# Substitutions in an antibody Fv against a Pseudomonas winged helix-turn-helix protein

The target, a Pseudomonas winged helix-turn-helix domain-containing protein or one domain of it: MTRHSSTEQDRKMSEALRNGPVSTIEAAKNLDIVQPPNTIRRLRKKGHEIRTYWTHQSTEPGRPPHRVAKYILMREAS

The starting Fv: VH: QVQLVQSGAEVKKPGASVKVSCKASGYTSTDGFYNWMRQAPGQGLEWMGWILPEAGIAKYADKFQGRVTFTLDTSISTAYMELSRLRSDDTAVYYCARTYDDTLALYYWGQGTLVTVSS VL: DVVMTQSPLSLPVTLGQPASISCRSSQSLVGSTGDINLHWYLQKPGQSPQLLIYKVSNRASGVPDRFSGSGSGTDFTLKISRVEAEDVGVYYCMQTIRMTITFGQGTKLEIK

In silico complex, binder last:
Amino acid sequence: MTRHSSTEQDRKMSEALRNGPVSTIEAAKNLDIVQPPNTIRRLRKKGHEIRTYWTHQSTEPGRPPHRVAKYILMREAS
Amino acid sequence: QVQLVQSGAEVKKPGASVKVSCKASGYTSTDGFYNWMRQAPGQGLEWMGWILPEAGIAKYADKFQGRVTFTLDTSISTAYMELSRLRSDDTAVYYCARTYDDTLALYYWGQGTLVTVSS
Amino acid sequence: DVVMTQSPLSLPVTLGQPASISCRSSQSLVGSTGDINLHWYLQKPGQSPQLLIYKVSNRASGVPDRFSGSGSGTDFTLKISRVEAEDVGVYYCMQTIRMTITFGQGTKLEIK
Repeated sequence: MTRHSSTEQDRKMSEALRNGPVSTIEAAKNLDIVQPPNTIRRLRKKGHEIRTYWTHQSTEPGRPPHRVAKYILMREAS
Repeated sequence: QVQLVQSGAEVKKPGASVKVSCKASGYTSTDGFYNWMRQAPGQGLEWMGWILPEAGIAKYADKFQGRVTFTLDTSISTAYMELSRLRSDDTAVYYCARTYDDTLALYYWGQGTLVTVSS
Repeated sequence: DVVMTQSPLSLPVTLGQPASISCRSSQSLVGSTGDINLHWYLQKPGQSPQLLIYKVSNRASGVPDRFSGSGSGTDFTLKISRVEAEDVGVYYCMQTIRMTITFGQGTKLEIK
């Protein structure tokens, strides 16, 4: 599997979501997920119940917080 | 100094509802979870679920799904647990607890609230 | 569902002697980061539970060093090197994998 395959990205994201909420920034930086919304769409299609909520996060020192999407796994696919 | 202070003891009849409050002080983070547990007399601890203050999203343990509701009043840093259609086997001490940091361990605990359900 | 099984359920101990409590999970508690999601609590008589050990072996703030934890992905042990009177109470292991919580049944430690 390549680092950026849909299968590998889905695996990494689902594993991370089992441990707690994951932001789009964390998914991109820490998990090498190219387009987190697409990964979430695929996981939802597989039956995972995932909610999106918005929080404010500072992305750089000295800048005002930006609105950032976070994902939370409520139930895994059966 | 972080404190979780719960509302006082309650006596209820079967079929009623109870709402327990948990007020947090000294806690500045919004990314932890309020967790609710209960402990029947002479029994062990039982997890009821959590609510995330950051989003107001709650998850309930399967046993309590449909009977329990978690809510928040963020203006007064208070979480609420409401249990409906009470039965005598709901008699227990109810605890709230919160996480500290990126660990999922329950570091801060309220003092507990005794709920007695009897006819 | 993750089942947590403690042994023994009752543990009478002579003051000054060591004590050991076992906890076994029905599934691996290793998370995606490699952290192991197993924690220990003490509930002293008439009190709320208090955290003793988080992530297998890390003592919470203020916990004496006579308490230690060890284990692997499914088998865990809490040790007290020298039991003191203030150690009396019920000990619980707790798992936090997949954002759910399960407690063991509890181990009642008492001075004989």

The site spans a helical stretch from Glu15 to Asn19, the loop at Gly20 and Pro21, and strands carrying Arg51, Tyr53, Thr55, Lys70, Ile72 and Met74. CDR-H2 lies across the strands, VH Phe33 rests on Pro21, and CDR-L1 and CDR-L3 meet the end of the helix.

All structures and binding effects here come from a structure prediction model, not from measurement. Numbering is sequential along each chain. Binder residues are marked VH or VL, and unmarked residues are the target's. Each step modifies the incumbent, the best design so far.

## Step 1: VH tyrosine 100 to lysine

Changing VH tyrosine 100 to lysine strengthens the modelled interaction, and this variant becomes the incumbent. Neither side chain, in CDR-H3, holds a steady contact with the target, so the benefit is presumably indirect. Elsewhere, VL Asn37 gains a hydrogen bond to Asn19 and VL Met99 reaches Leu73.

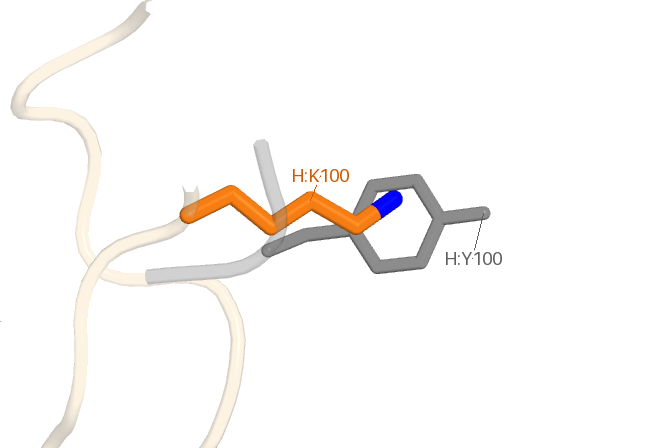
VH tyrosine 100 to lysine, with the old side chain gray and the new one orange; target residues, otherwise blue, are too distant to appear. Dashes in these pictures mark polar contacts in a single prediction; some don't hold up in repeat predictions, and the text doesn't count them.

## Step 2: VH lysine 59 to arginine

VH lysine 59 to arginine is predicted to destabilize the complex and is dropped. The arginine keeps this CDR-H2 position's hydrogen bond to the Met74 backbone and adds packing against that residue. VL Met99 loses Leu73, but the local contacts do not explain the decline.

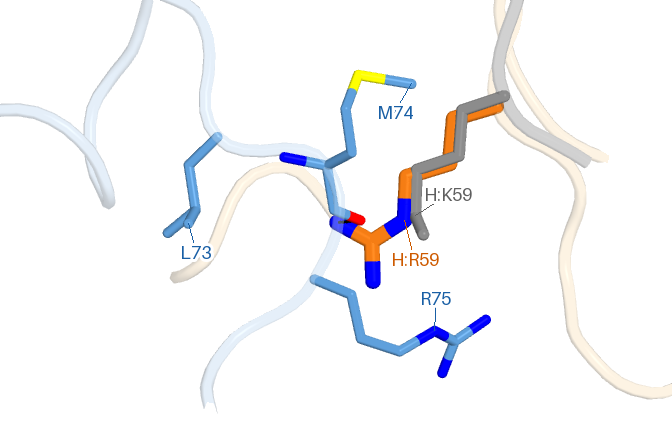
VH lysine 59 to arginine, beside target Leu73, Met74 and Arg75.

## Step 3: VH alanine 58 to serine, VL isoleucine 97 to leucine

Pairing VH alanine 58 to serine with VL isoleucine 97 to leucine leaves the modelled interaction about the same, so the incumbent stays. Either residue at VH 58 only grazes Met74. In CDR-L3, leucine touches Arg18 more lightly than isoleucine does, at no evident net cost.

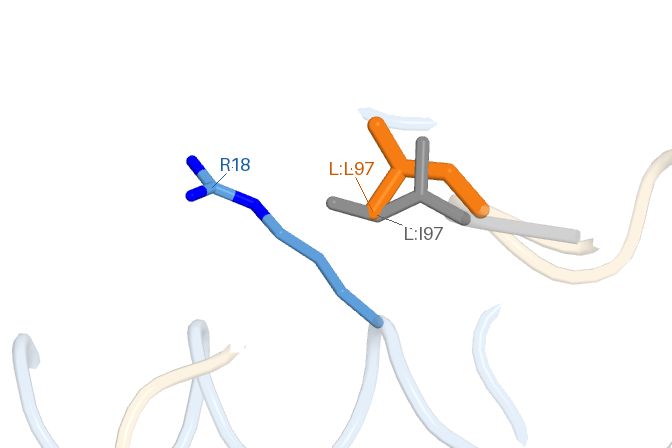
VL isoleucine 97 to leucine, next to target Arg18.

## Step 4: VH isoleucine 57 to threonine, VH leucine 104 to isoleucine

With VH isoleucine 57 to threonine and VH leucine 104 to isoleucine, the modelled interaction gets weaker, and neither is kept. VH Ile57 spans Arg51, Tyr53 and Met74, whereas the smaller, more polar threonine reaches only Met74. The Fv shifts, and VH Trp50 loses Ile72 and Met74. VH 104 has no steady contact in either form, making the threonine the likelier cause, though this is not isolated.

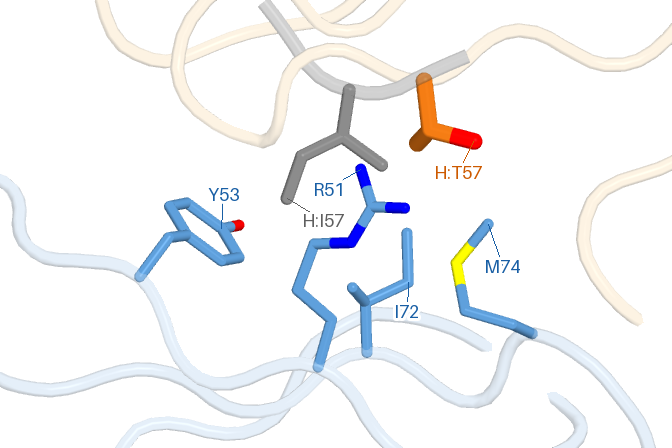
VH isoleucine 57 to threonine, with target Arg51, Tyr53, Ile72 and Met74.

## Step 5: VL glycine 31 to aspartate, VL asparagine 37 to tyrosine

In CDR-L1, VL glycine 31 to aspartate and VL asparagine 37 to tyrosine together weaken the modelled interaction, and the incumbent stands. Both new side chains lie against Asn19, but the hydrogen bond from VL Asn37 goes, as does a salt bridge between VH Asp62 and Arg75. A charge and a large ring together may be more than the space around Asn19 accommodates.

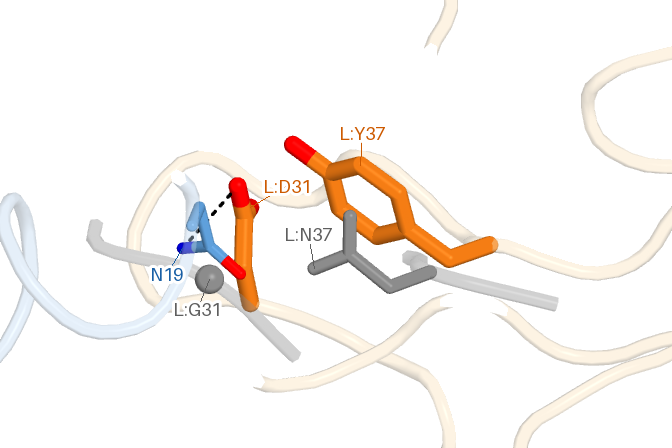
VL glycine 31 to aspartate and VL asparagine 37 to tyrosine, around target Asn19.

## Step 6: VH leucine 52 to tryptophan, VL serine 32 to phenylalanine

The combination of VH leucine 52 to tryptophan and VL serine 32 to phenylalanine is predicted to destabilize the complex and is set aside. The tryptophan keeps leucine's contact with Tyr53 and adds Pro21, Lys70 and Ile72, while the phenylalanine extends past Glu15 to Arg11 and Lys12. However, VH Ile57 loses Tyr53, which suggests that the added bulk disturbs existing packing.

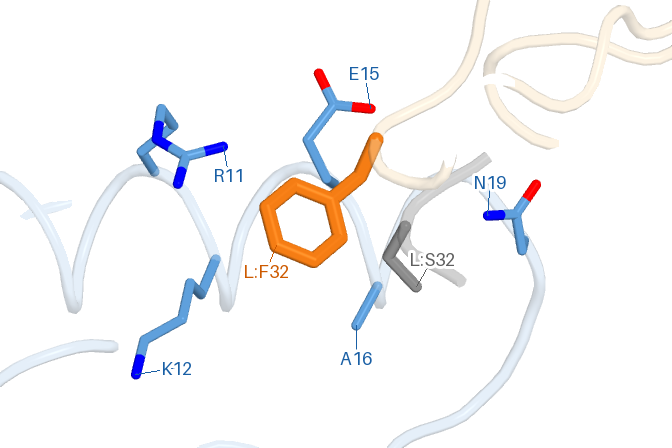
VL serine 32 to phenylalanine, with target Arg11, Lys12, Glu15, Ala16 and Asn19.

## Step 7: VH alanine 55 to tyrosine, VH lysine 59 to isoleucine

VH alanine 55 to tyrosine plus VH lysine 59 to isoleucine makes the modelled interaction far weaker, and both are discarded. The tyrosine stays on Tyr53 and reaches Trp54, hydrogen bonding to its backbone, but isoleucine's side chain cannot replace lysine's bond to the Met74 backbone. The Fv moves, separating VH Trp50 from Met74 and VH Asp62 from Arg75. Either substitution could be responsible.

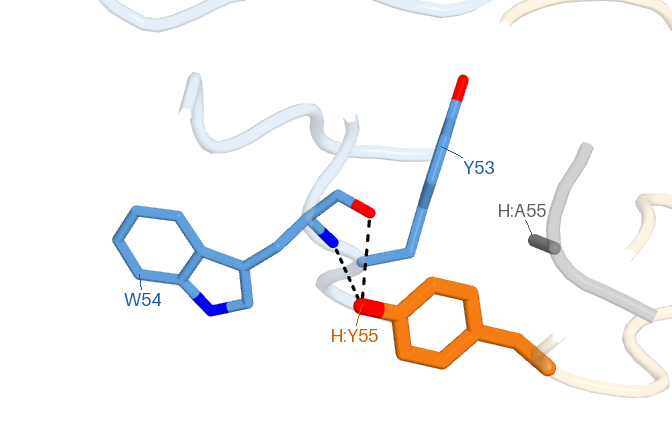
VH alanine 55 to tyrosine, beside target Tyr53 and Trp54.

## Step 8: VL serine 32 to methionine

Taking VL serine 32 to methionine has little effect on predicted stability, and the serine stays. Methionine keeps the contact with Glu15 and stretches to Lys12. These charged, flexible neighbours probably offer a hydrophobic side chain little.

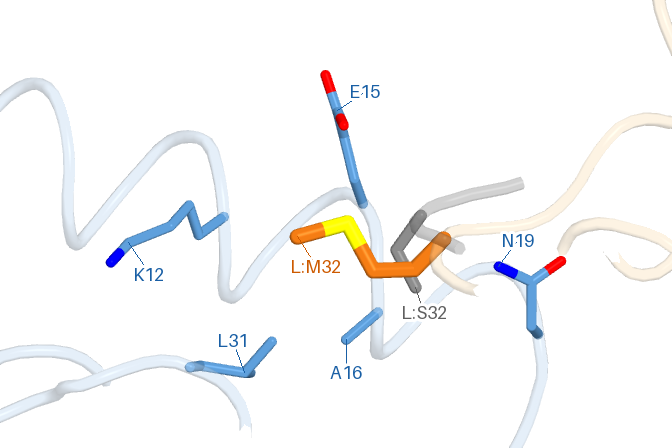
VL serine 32 to methionine, with nearby target residues including Lys12 and Glu15.

## Step 9: VL serine 32 to asparagine

VL serine 32 to asparagine leaves the modelled interaction essentially level and is not adopted. The amide side chain touches Ala16 as well as Glu15. The position appears to accept moderate changes in size and polarity without benefiting from them.

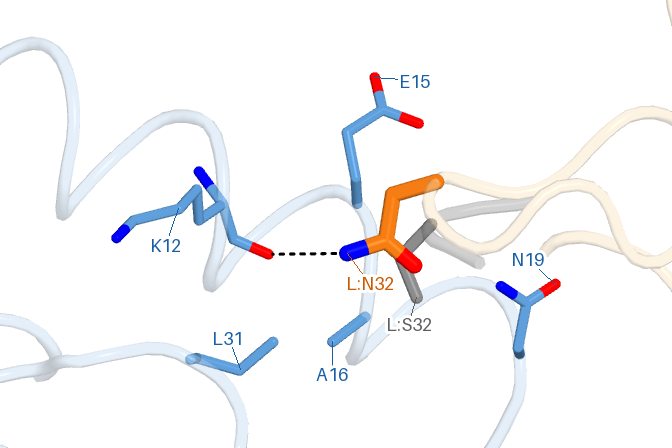
VL serine 32 to asparagine, with nearby target residues including Glu15 and Ala16.

## Step 10: VH alanine 55 to serine, VH alanine 58 to threonine

After VH alanine 55 to serine and VH alanine 58 to threonine, the modelled interaction is weaker, so both alanines remain. The direct contacts hardly change: VH 55 still sits on Tyr53 and VH 58 still brushes Met74. But VH Glu54 loses its packing on Tyr53, VL Met99 loses Ile72, and VH Asp62 loses its bridge to Arg75. A hydroxyl may suit the Tyr53 ring less well than a methyl, although the threonine could also contribute.

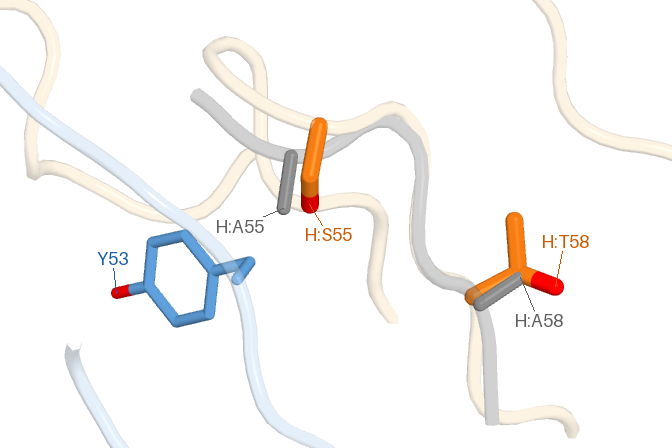
VH alanine 55 to serine and VH alanine 58 to threonine, with target Tyr53.

## Step 11: VL glycine 31 to serine, VL threonine 33 to lysine

Together, VL glycine 31 to serine and VL threonine 33 to lysine are predicted to stabilize the complex, and both enter the incumbent. Serine settles against Asn19, which glycine scarcely reaches, while VL 33 has no steady contact before or after. VH Glu54 also gains a salt bridge to Lys70. A small polar residue plausibly suits Asn19, but its share cannot be separated from the new lysine's.

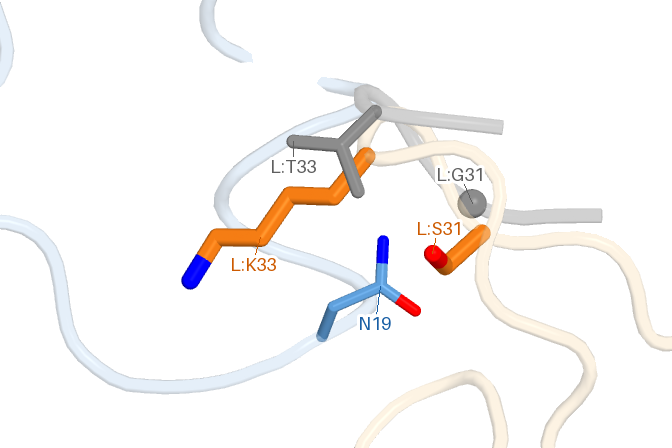
VL glycine 31 to serine and VL threonine 33 to lysine, with target Asn19.

## Step 12: VH proline 53 to valine

VH proline 53 to valine is about neutral for predicted stability, and the proline is retained. Neither residue engages the target steadily. The adjacent VH Glu54 gains a hydrogen bond to Thr55, without a net advantage.

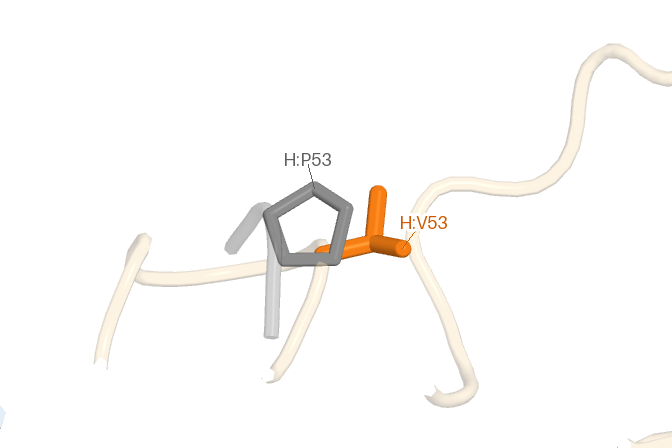
VH proline 53 to valine, with no target residue near enough to draw.

## Step 13: VH alanine 55 to glycine

Changing VH alanine 55 to glycine greatly weakens the modelled interaction, so the incumbent is unchanged. The contact with Tyr53 disappears with the methyl group, and VH Glu54 loses its packing and hydrogen bond to Tyr53 along with its bridge to Lys70. This single substitution shows that the alanine matters in the model, probably both by covering the ring and by keeping the loop less flexible.

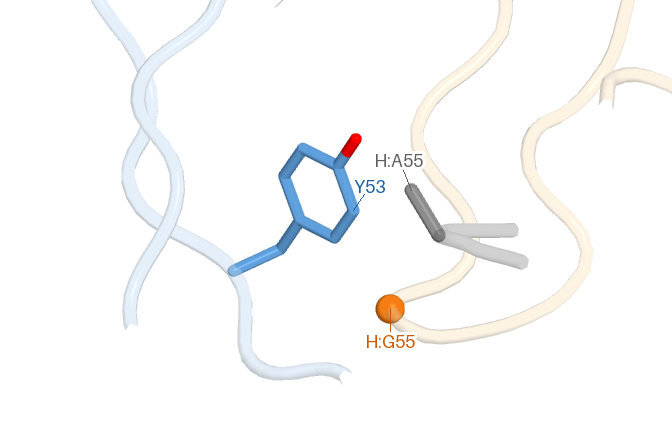
VH alanine 55 to glycine, beside target Tyr53.

## Step 14: VH leucine 52 to aspartate

VH leucine 52 to aspartate is predicted to destabilize the complex severely and is rejected. Leucine lies against Tyr53, but the aspartate variant cannot be placed reliably on the target, so its contacts are unknown. The likely problem is the cost of burying a carboxylate in a largely nonpolar patch.

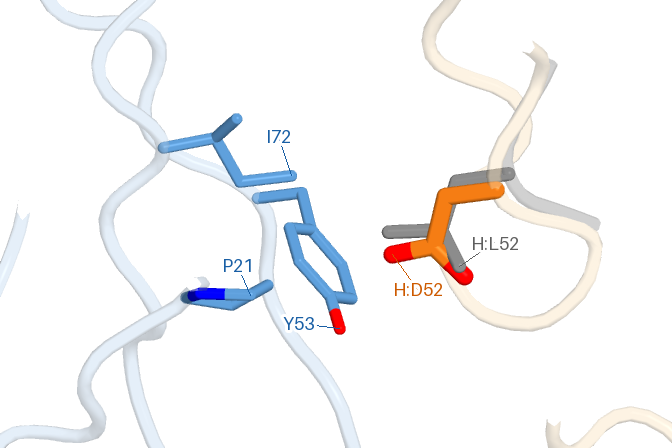
VH leucine 52 to aspartate, with target Pro21, Tyr53 and Ile72.

## Step 15: VH alanine 105 to isoleucine, VL asparagine 37 to leucine

With VH alanine 105 to isoleucine and VL asparagine 37 to leucine, the modelled interaction gets stronger, giving a new incumbent. Neither new side chain contacts the target steadily, and the bond from VL Asn37 to Asn19 is lost. In CDR-H3, VH Asp102 now rests on Pro21 and takes over the Lys70 salt bridge from VH Glu54, whose hydrogen bond moves from Tyr53 to Thr55. VH Ile57 gives up Tyr53. One or both hydrophobic substitutions may reposition CDR-H3 through packing within the Fv.

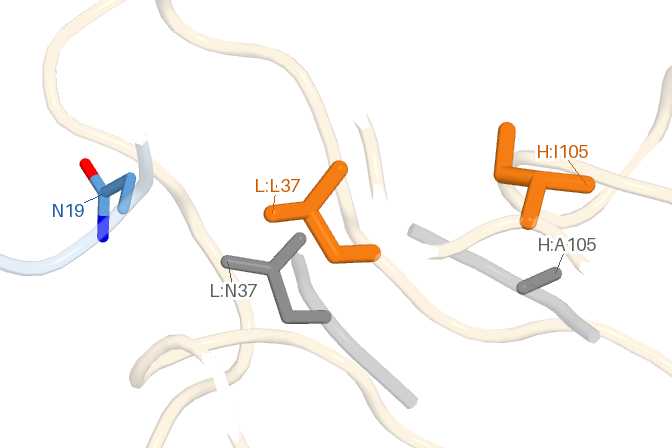
VL asparagine 37 to leucine and VH alanine 105 to isoleucine, with target Asn19.

## Step 16: VH aspartate 102 to glutamate, VL arginine 98 to glutamate

Combining VH aspartate 102 to glutamate with VL arginine 98 to glutamate leaves the modelled interaction much weaker, and neither is carried forward. VH Glu102 preserves the contacts with Pro21 and Lys70. VL Glu98 removes a like-charge pairing with Arg18 but turns a salt bridge to Glu76 into a likely repulsion, while VL Ser31 and VL Ile97 lose contacts with Asn19. The charge reversal is the more plausible cause, though it is not tested alone.

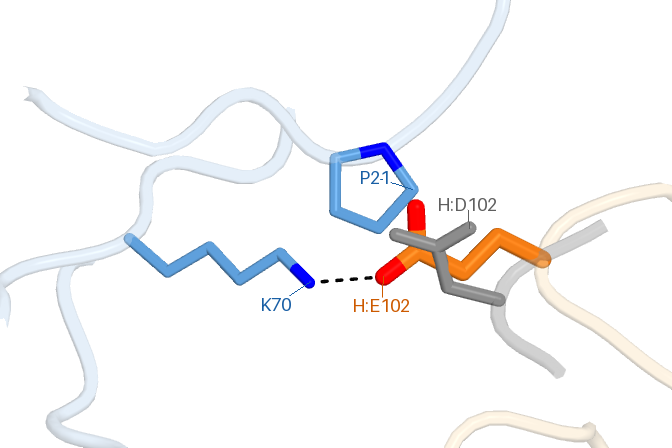
VH aspartate 102 to glutamate, beside target Pro21 and Lys70.

## Step 17: VH leucine 52 to phenylalanine, VL serine 32 to threonine

VH leucine 52 to phenylalanine with VL serine 32 to threonine is predicted to destabilize the complex greatly, and the incumbent holds. Phenylalanine still meets Tyr53, and threonine keeps serine's packing on Glu15 and hydrogen bonding to Asn19, so the contacts do not account for the loss. Every variant that replaces VH Leu52 fares worse, hinting that its shape matters, but the threonine cannot be excluded.

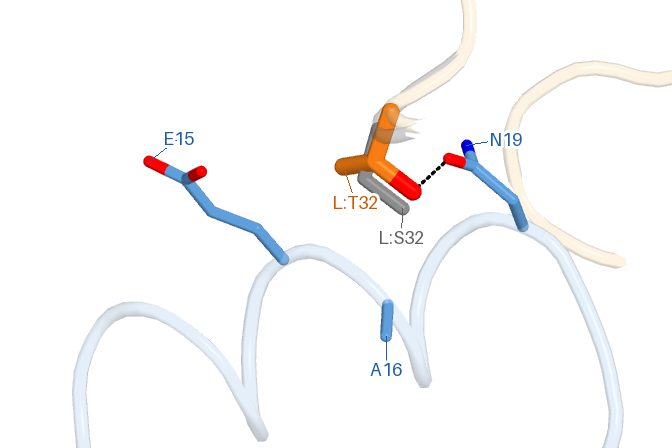
VL serine 32 to threonine, with target Glu15, Ala16 and Asn19.

## The final design and what the target favors

The best design is the incumbent from step 15, carrying VH Lys100 and VH Ile105 with VL Ser31, VL Lys33 and VL Leu37. Its modelled interaction is far stronger than the starting Fv's, and its interface is predicted with confidence.

The final Fv: VH: QVQLVQSGAEVKKPGASVKVSCKASGYTSTDGFYNWMRQAPGQGLEWMGWILPEAGIAKYADKFQGRVTFTLDTSISTAYMELSRLRSDDTAVYYCARTKDDTLILYYWGQGTLVTVSS VL: DVVMTQSPLSLPVTLGQPASISCRSSQSLVSSKGDILLHWYLQKPGQSPQLLIYKVSNRASGVPDRFSGSGSGTDFTLKISRVEAEDVGVYYCMQTIRMTITFGQGTKLEIK

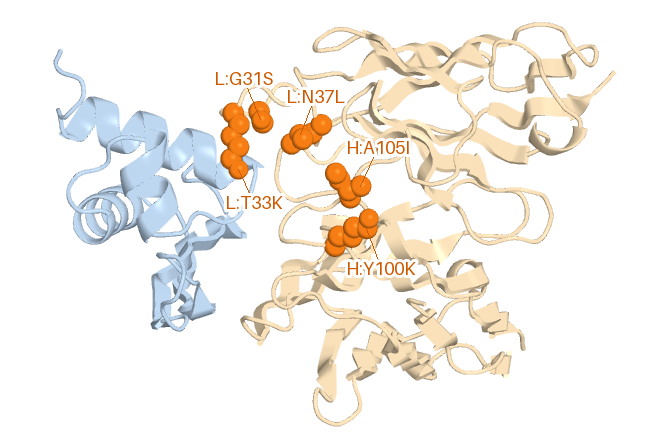
The whole final complex, with the target pale blue, the Fv pale orange and the side chains that differ from the start as orange spheres.

Over the strands, the predictions favor a closely fitted nonpolar surface: VH Phe33 on Pro21 and Ile72, VH Trp50 on Ile72 and Met74, VH Leu52 and VH Ala55 on Tyr53, and VH Ile57 on Arg51 and Met74. Polar partners surround it, with VH Glu54 bonding to Thr55, VH Lys59 to the Met74 backbone, an acid at VH 102 pairing with Lys70, and a base at VL 98 with Glu76.

At the end of the helix, the preferred design places small polar residues at VL 31 and VL 32 and the backbone of VL Ile97 against Asn19, while VL Met99 covers Asn19 through Pro21. Positions without direct contact also deserve attention, since every predicted gain includes a substitution at one.

The predictions argue most clearly against aspartate at VH 52 and glycine at VH 55, and also against arginine at VH 59. Paired substitutions suggest, less certainly, avoiding aromatics at VH 52, larger or polar residues at VH 55, a smaller polar residue at VH 57 and an acid at VL 98. Touching more of this target is not enough to improve predicted binding, particularly when the fit around Tyr53 and Met74 is disturbed.